User: The target is a DUF596 domain-containing protein from Streptomyces: MKDHLIPLVKEMLIEGEDDWVMVDFLIGVAEEFASPRGEDFRDVSLELLRELLREEVMEIGDLGHTGFEPWPLGVDDSVARFKEGCESHDWDPMGALWWLANTEKGARWLENIH

The starting binder is a nanobody: QVQLQESGGGLVQPGGSLRLSCAASGFTISSHDMYWVRQAPEKGLEWVSVIYARYGFIYYADSVKGRFTVSRDNAKNTLYLQMNSLKPEDAAQYYCAKDLKGIFLGDPDVRGQGTQVTVSS

Predicted structure:
């Protein structure tokens, strides 16, 4: 896990502890981190999603009528789809896109850093 | 101890407005992520809106953007859904919930009884 992302990964996993999390929340977390550092929040968002998926601590997917449905894609394809969706909504999807869910590994990771 | 009670549903004409209320007891609504979800007989459950406690983010489903507004009254421990420009497709049983995953998995303890919104021409 990349050291500079650890605080952001923790925030995502805390929010996902009891519930599925909208990707809009990930973008907001990235903006809060990037703004005071003069960084591009879009790049931070992509880096954060890649780390969450690569470390297998969260999954990304659709919210269907029966609940969370994880994408059957690999990390690179998932990040590419996320990027395209965000770009088509000017990085302000406002609930139009996708959701994130903690994995068992993510839940254990969060417990071990307490 | 945790209870949610939805109210304010009713019959309205297309283009009309309603304000739904969700009175909470046993917890403080401003400290939790809060959701509105609706269920029409033929469509299953549909997420409508969220207000995240962390950072204060508010989001809406595409189908209701610009027409619906979520708000809270912390003094009354009550969540609201202002619904304007109502359409026949908005007709549903509306639930507030403090747990989105729980309501989708059928846990009755995470939501109220719901309130019915009917839109008729």
């Amino acid at each position: 896990m990349k050291d500079h992302l650890i605080p952001l990964v923790k925030e995502m996993l805390i929010e996902g502890e009891d519930d599925w999390v909208m990707v809009d929340f990930l973008i907001g977390v990235a903006e809060e981190f990037a703004s005071p550092r003069g960084e591009d929040f879009r790049d931070v968002s992509l880096e954060l999603l890649r780390e969450l998926l690569r470390e297998e601590v969260m999954e990304i997917g659709d919210l269907g009528h029966t609940g969370f449905e994880p994408w059957p894609l690999g990390v690179d394809d998932s990040v590419a789809r996320f990027k395209e969706g965000c770009e088509s909504h000017d990085w302000d999807p406002m609930g139009a896109l996708w959701w994130l869910a903690n994995t068992e590994k993510g839940a254990r990771w969060l417990e071990n850093i307490h | 101890q945790v209870q949610l009670q939805e109210s304010g549903g009713g019959l309205v004409q297309p283009g009309g407005s309603l304000r739904l209320s969700c009175a909470a007891s046993g917890f403080t609504i401003s400290s939790h992520d809060m959701y509105w979800v609706r269920q029409a007989p033929e469509k299953g459950l549909e997420w409508v809106s969220v207000i995240y406690a962390r950072y204060g983010f508010i989001y809406y489903a595409d189908s209701v953007k610009g027409r619906f507004t979520v708000s809270r009254d912390n003094a009354k421990n009550t969540l609201y859904l202002q619904m304007n420009s109502l359409k026949p497709e908005d007709a549903a049983q509306y639930y507030c919930a403090k747990d989105l995953k729980g309501i989708f998995l059928g846990d009755p303890d995470v939501r109220g009884q719901g309130t019915q919104v009917t839109v008729s021409s």

How does it sit on the target?

Advisor: Its CDR2 aromatics gather around the target's helical F25, while CDR3 meets the target's loop residues D19 and W20. Framework W47 rests against target M22, L63, G95 and W99. Numbering runs sequentially along each chain, without an antibody scheme. All structures and binding effects here are computed, not measured.

User: Could F to W at position 104 weaken the interaction?

Advisor: Unlikely; predicted binding stays similar. This CDR3 ring still meets target W20, L63 and G67, trading H65 and T66 for a hydrogen bond to the G64 backbone. The starting design remains the parent, the best so far.

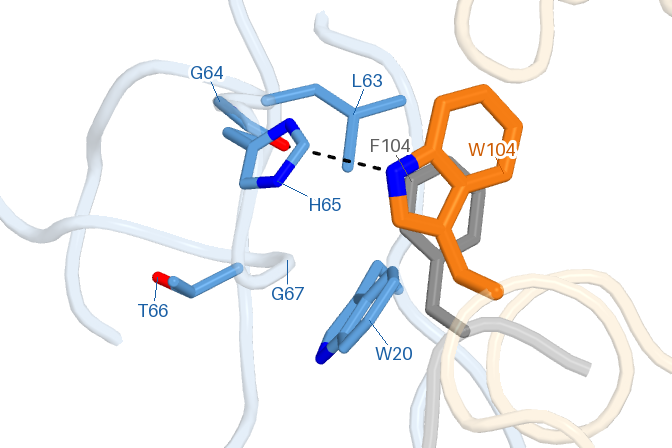
F to W at position 104 near target W20, L63 and G64, with the old side chain gray, the new orange and target residues blue. These views use one predicted model apiece and draw its polar contacts as dashes; only those that persist from model to model count as bonds in the text.

User: Does Y to F at position 55 sacrifice binding strength?

Advisor: No, predicted strength improves, and this becomes the parent. Without its hydroxyl, the CDR2 ring loses a hydrogen bond to target E11 and settles against F25, G28 and V29, a nonpolar patch that plausibly suits it. Binder R54 also gains a salt bridge to target E32.

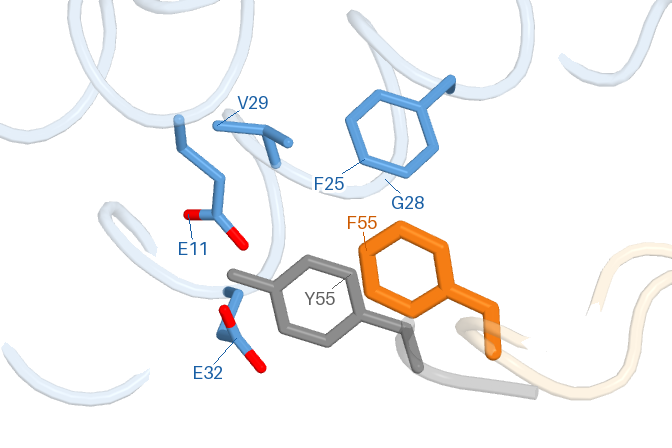
Y to F at position 55 near target E11, F25, G28 and V29.

User: What happens to binding with D to N at position 99?

Advisor: It likely rises sharply, and the mutation is kept. The CDR3 aspartate sits near target D19, where like charges probably repel. Neutral asparagine rests against that residue and hydrogen-bonds to the target's D18 backbone.

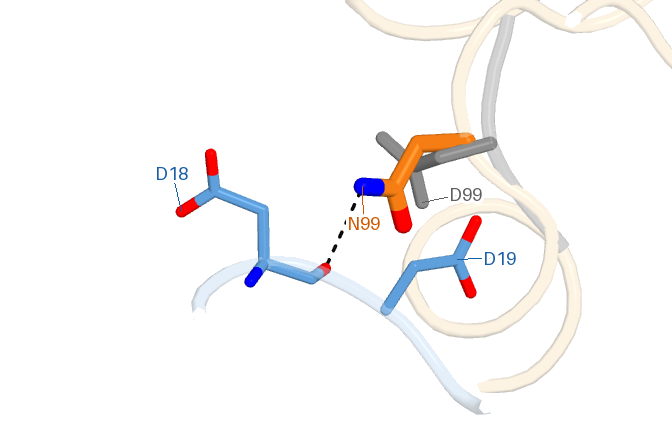
D to N at position 99 near target D18 and D19.

User: Could N to K at position 99 weaken the interaction?

Advisor: Yes, it likely does, so asparagine stays. Lysine touches target D18 but loses the backbone hydrogen bond, and an opposite charge apparently cannot compensate.

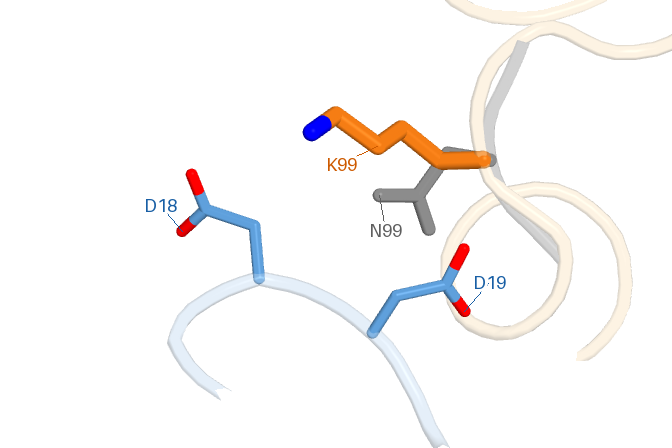
N to K at position 99 near target D18 and D19.

User: Does F back to Y at position 55 sacrifice strength?

Advisor: Yes, predicted strength drops, so phenylalanine stays. Tyrosine regains its hydrogen bond to target E11 but leaves G28 and V29, while binder R54 loses target F25 and E32. That bond seems to cost more than it returns.

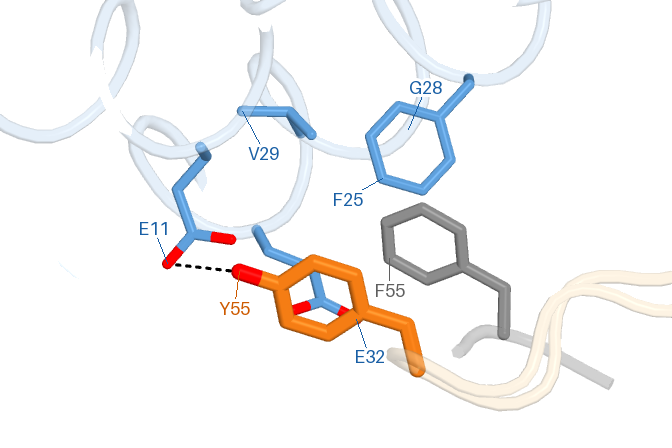
F to Y at position 55 near target E11, F25 and E32.

User: What happens with D to Y at position 33, L to I at position 100 and D to N at position 107?

Advisor: Binding likely stays put, and the parent is unchanged. Binder Y33 removes a like charge near target E15, I100 keeps leucine's contacts, and N107 has no lasting partner. New nonpolar contacts elsewhere may be offset by hydrogen bonds lost from binder Y35 and Y52.

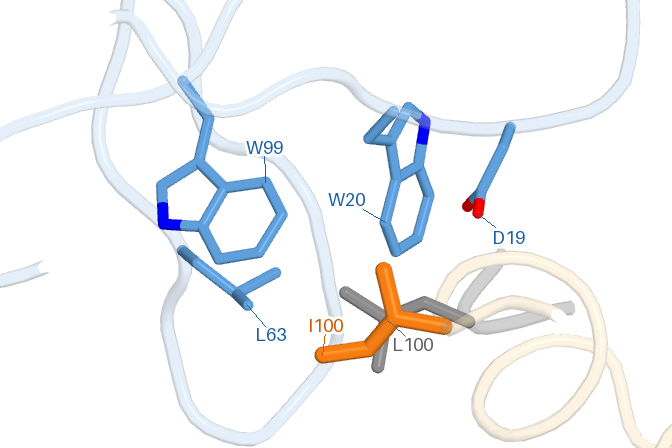
L to I at position 100 near target D19, W20 and W99.

User: Could R to L at position 54, F to N at position 55 and K to N at position 101 weaken the interaction?

Advisor: Yes, the predicted loss is large, and none is kept. Both CDR2 positions disengage, giving up salt bridges to target E11 and E32 and the packing around F25. Binder N101 keeps lysine's contacts and adds a hydrogen bond, so CDR2 looks the likelier cause, though this step isolates nothing.

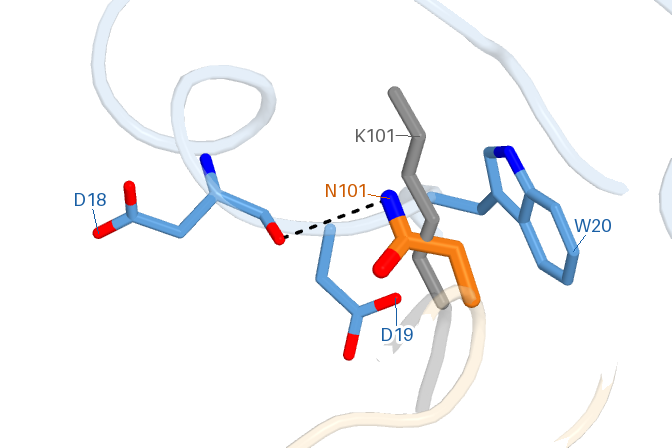
K to N at position 101 near target D18, D19 and W20.

User: Does combining Y to V at position 59, N to R at position 99 and F to T at position 104 sacrifice strength?

Advisor: Yes, predicted strength falls steeply, so the parent stands. Binder V59 no longer reaches target D24, and T104 leaves the patch around target W20 and L63. Binder R99 swaps its hydrogen bond for a salt bridge to target D18. Any of these could contribute.

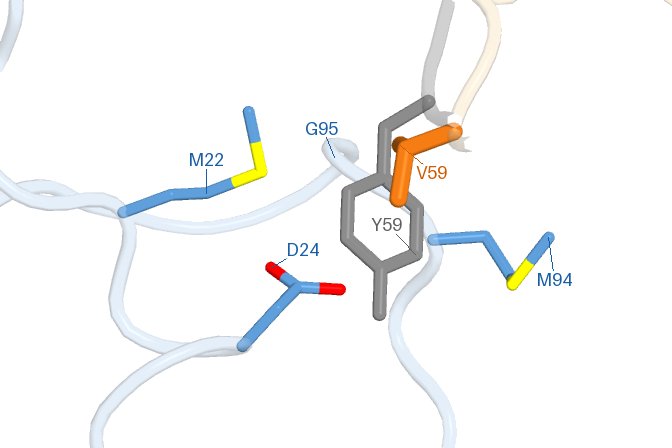
Y to V at position 59 near target M22, D24 and M94.

User: What happens to binding with N to G at position 99?

Advisor: It likely goes down, so glycine is dropped. It only grazes target D19 and loses the bond to the D18 backbone, suggesting that asparagine offers more than neutrality.

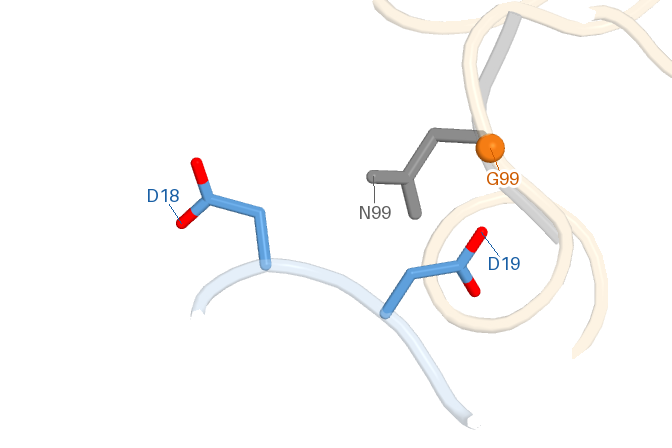
N to G at position 99 near target D18 and D19.

User: Could F to V at position 104 weaken the interaction?

Advisor: Yes, weaker binding is expected, and the ring stays. Valine reaches only target W20, apparently too small to span the patch. The binder's framework also loses contacts with target L63 and H65.

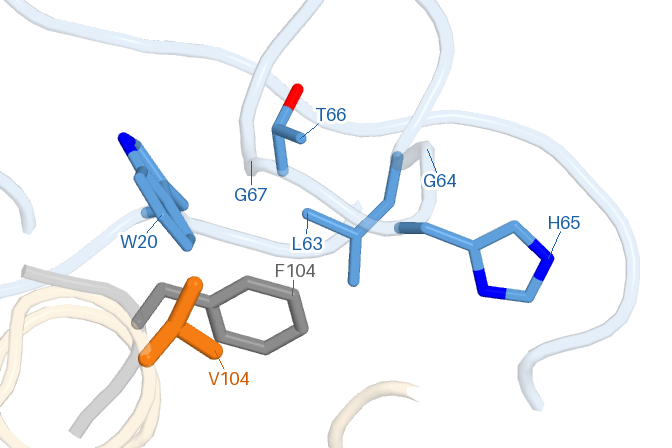
F to V at position 104 near target W20, L63 and H65.

User: Does N to P at position 99 sacrifice strength?

Advisor: Yes, a great deal in the prediction, so the parent holds. Proline touches target D18 and D19 but cannot donate a hydrogen bond. Its rigid ring may also distort CDR3, since binder L100 loses target W20.

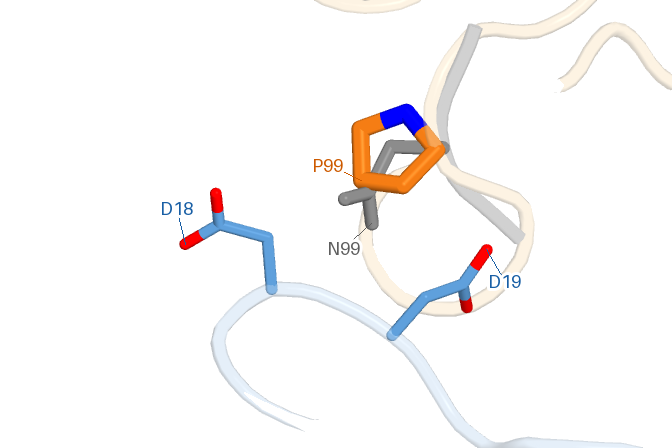
N to P at position 99 near target D18 and D19.

User: What happens to binding with K to F at position 101?

Advisor: It likely drops sharply, so lysine stays. The contacts with target D19 and W20 persist and do not explain this. Losing a positive charge beside an acidic loop is one possibility.

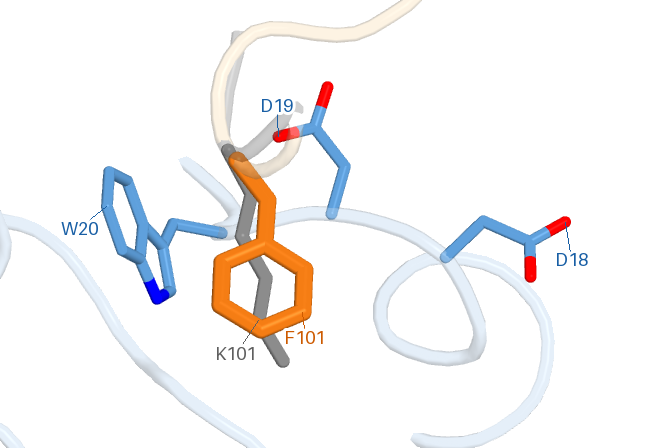
K to F at position 101 near target D18, D19 and W20.

User: Could F to G at position 55, N to D at position 99 and L to G at position 105 weaken the interaction?

Advisor: Yes, it likely becomes far weaker, and all are discarded. Binder G55 loses the target helix, and D99 again puts a negative charge beside target D19. Position 105 has no stable contact either way. The first two are plausible causes, but their shares are unknown.

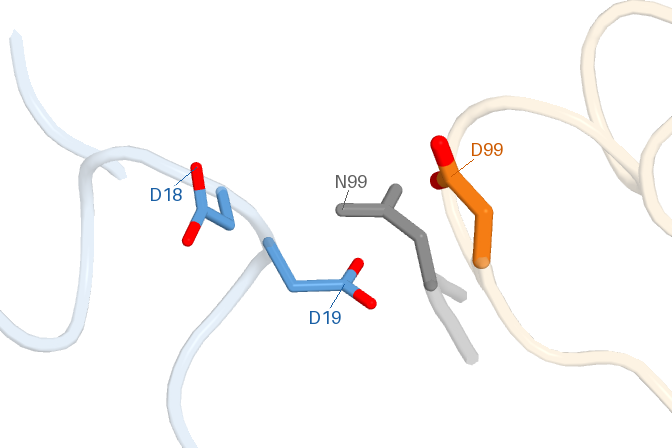
N to D at position 99 near target D18 and D19.

User: Does combining I to F at position 29, D to Y at position 33 and L to I at position 100 sacrifice strength?

Advisor: No, predicted strength improves, making this the parent. In CDR1, F29 stays off the target, while Y33 replaces an acid and brushes target E15 and F25. Binder I100 keeps leucine's contacts. Binder Y35, V50 and F55 gain packing, though Y35 and Y52 lose hydrogen bonds. The earlier step with Y33 and I100 shifts similarly without a gain, so contacts do not settle the reason; F29 might help shape its loop.

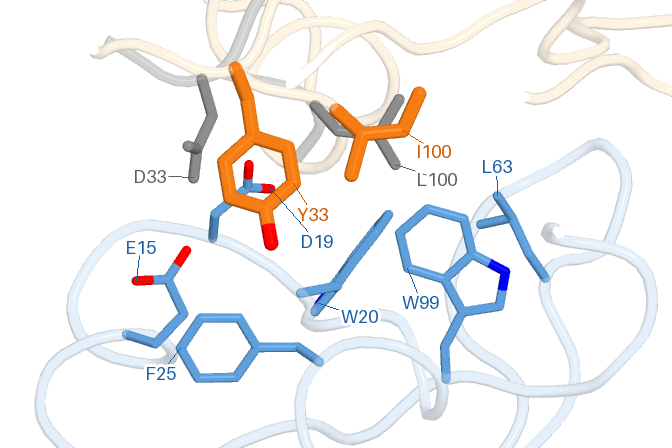
L to I at position 100 and D to Y at position 33 near target E15, D19, W20 and F25.

User: What happens to binding with S to D at position 31?

Advisor: It likely stays level, and serine remains. Neither side chain at this CDR1 position consistently reaches the target.

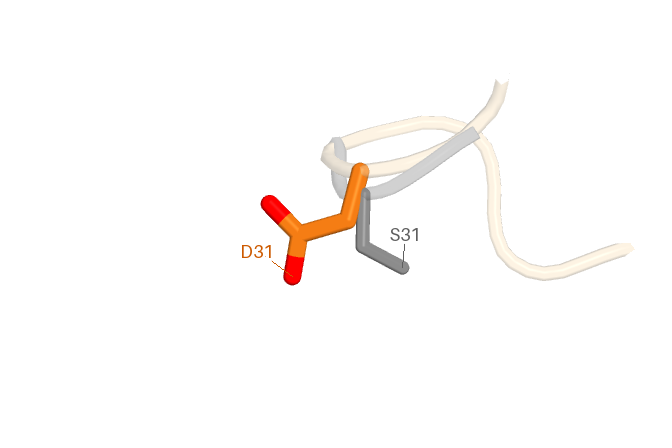
S to D at position 31, with no target residue close enough to draw.

User: Could Y to S at position 33, K to A at position 101 and D to N at position 107 weaken the interaction?

Advisor: Yes, they likely do, so none carries forward. Binder S33 hydrogen-bonds to target E15, A101 keeps lysine's contacts without its charge, and N107 remains unengaged. The lost charge may matter, as may binder R54 losing target E32 and binder F55 losing target G28.

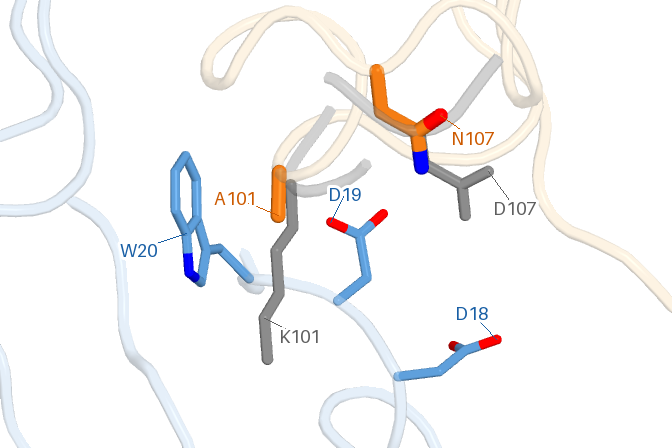
K to A at position 101 and D to N at position 107, with target D18, D19 and W20.

User: Does F to H at position 55 sacrifice strength?

Advisor: Yes, the computed loss is large, so phenylalanine stays. Histidine hydrogen-bonds to target E32 but leaves G28 and V29, and binder R54 loses its salt bridge to that glutamate. A polar ring seems poorly suited here.

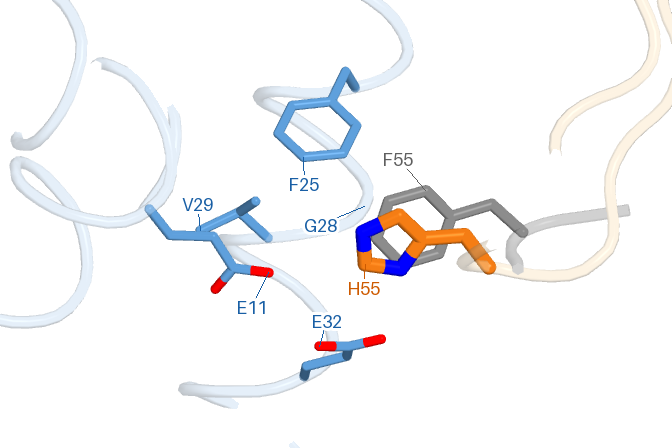
F to H at position 55 near target F25, G28, V29 and E32.

User: Which design is best overall?

Advisor: The nanobody carrying F29, Y33, F55, N99 and I100, predicted to bind far better than the start: QVQLQESGGGLVQPGGSLRLSCAASGFTFSSHYMYWVRQAPEKGLEWVSVIYARFGFIYYADSVKGRFTVSRDNAKNTLYLQMNSLKPEDAAQYYCAKNIKGIFLGDPDVRGQGTQVTVSS

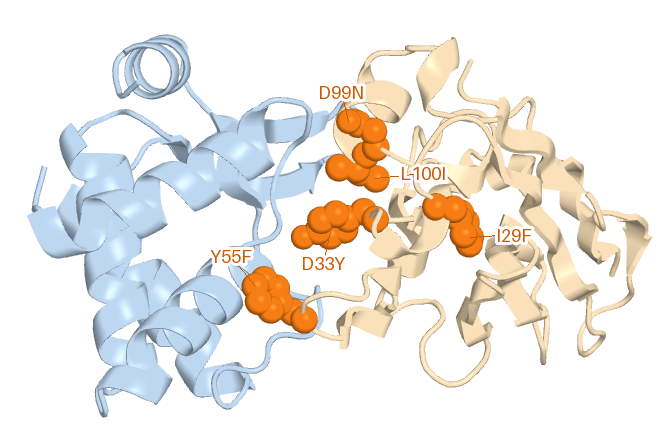
The final complex, with the target pale blue, the binder pale orange and side chains that differ from the start as orange spheres.

User: What does this target want from a binder?

Advisor: The predictions favor a nonpolar ring at binder position 55 against target F25, G28 and V29, with binder R54 bridging to target E11 and E32. At the target's acidic D18 and D19, they favor a compact, neutral hydrogen-bond donor at position 99 and lysine at 101. Position 104 suits a large aromatic over target W20 and L63, while binder W47, Y59 and an aliphatic residue at 100 supply further packing.

They disfavor aspartate, lysine, glycine or proline at 99, polar rings at 55, phenylalanine at 101 and small side chains at 104. An added hydrogen bond or opposite charge does not appear to pay when it displaces well-fitting contacts.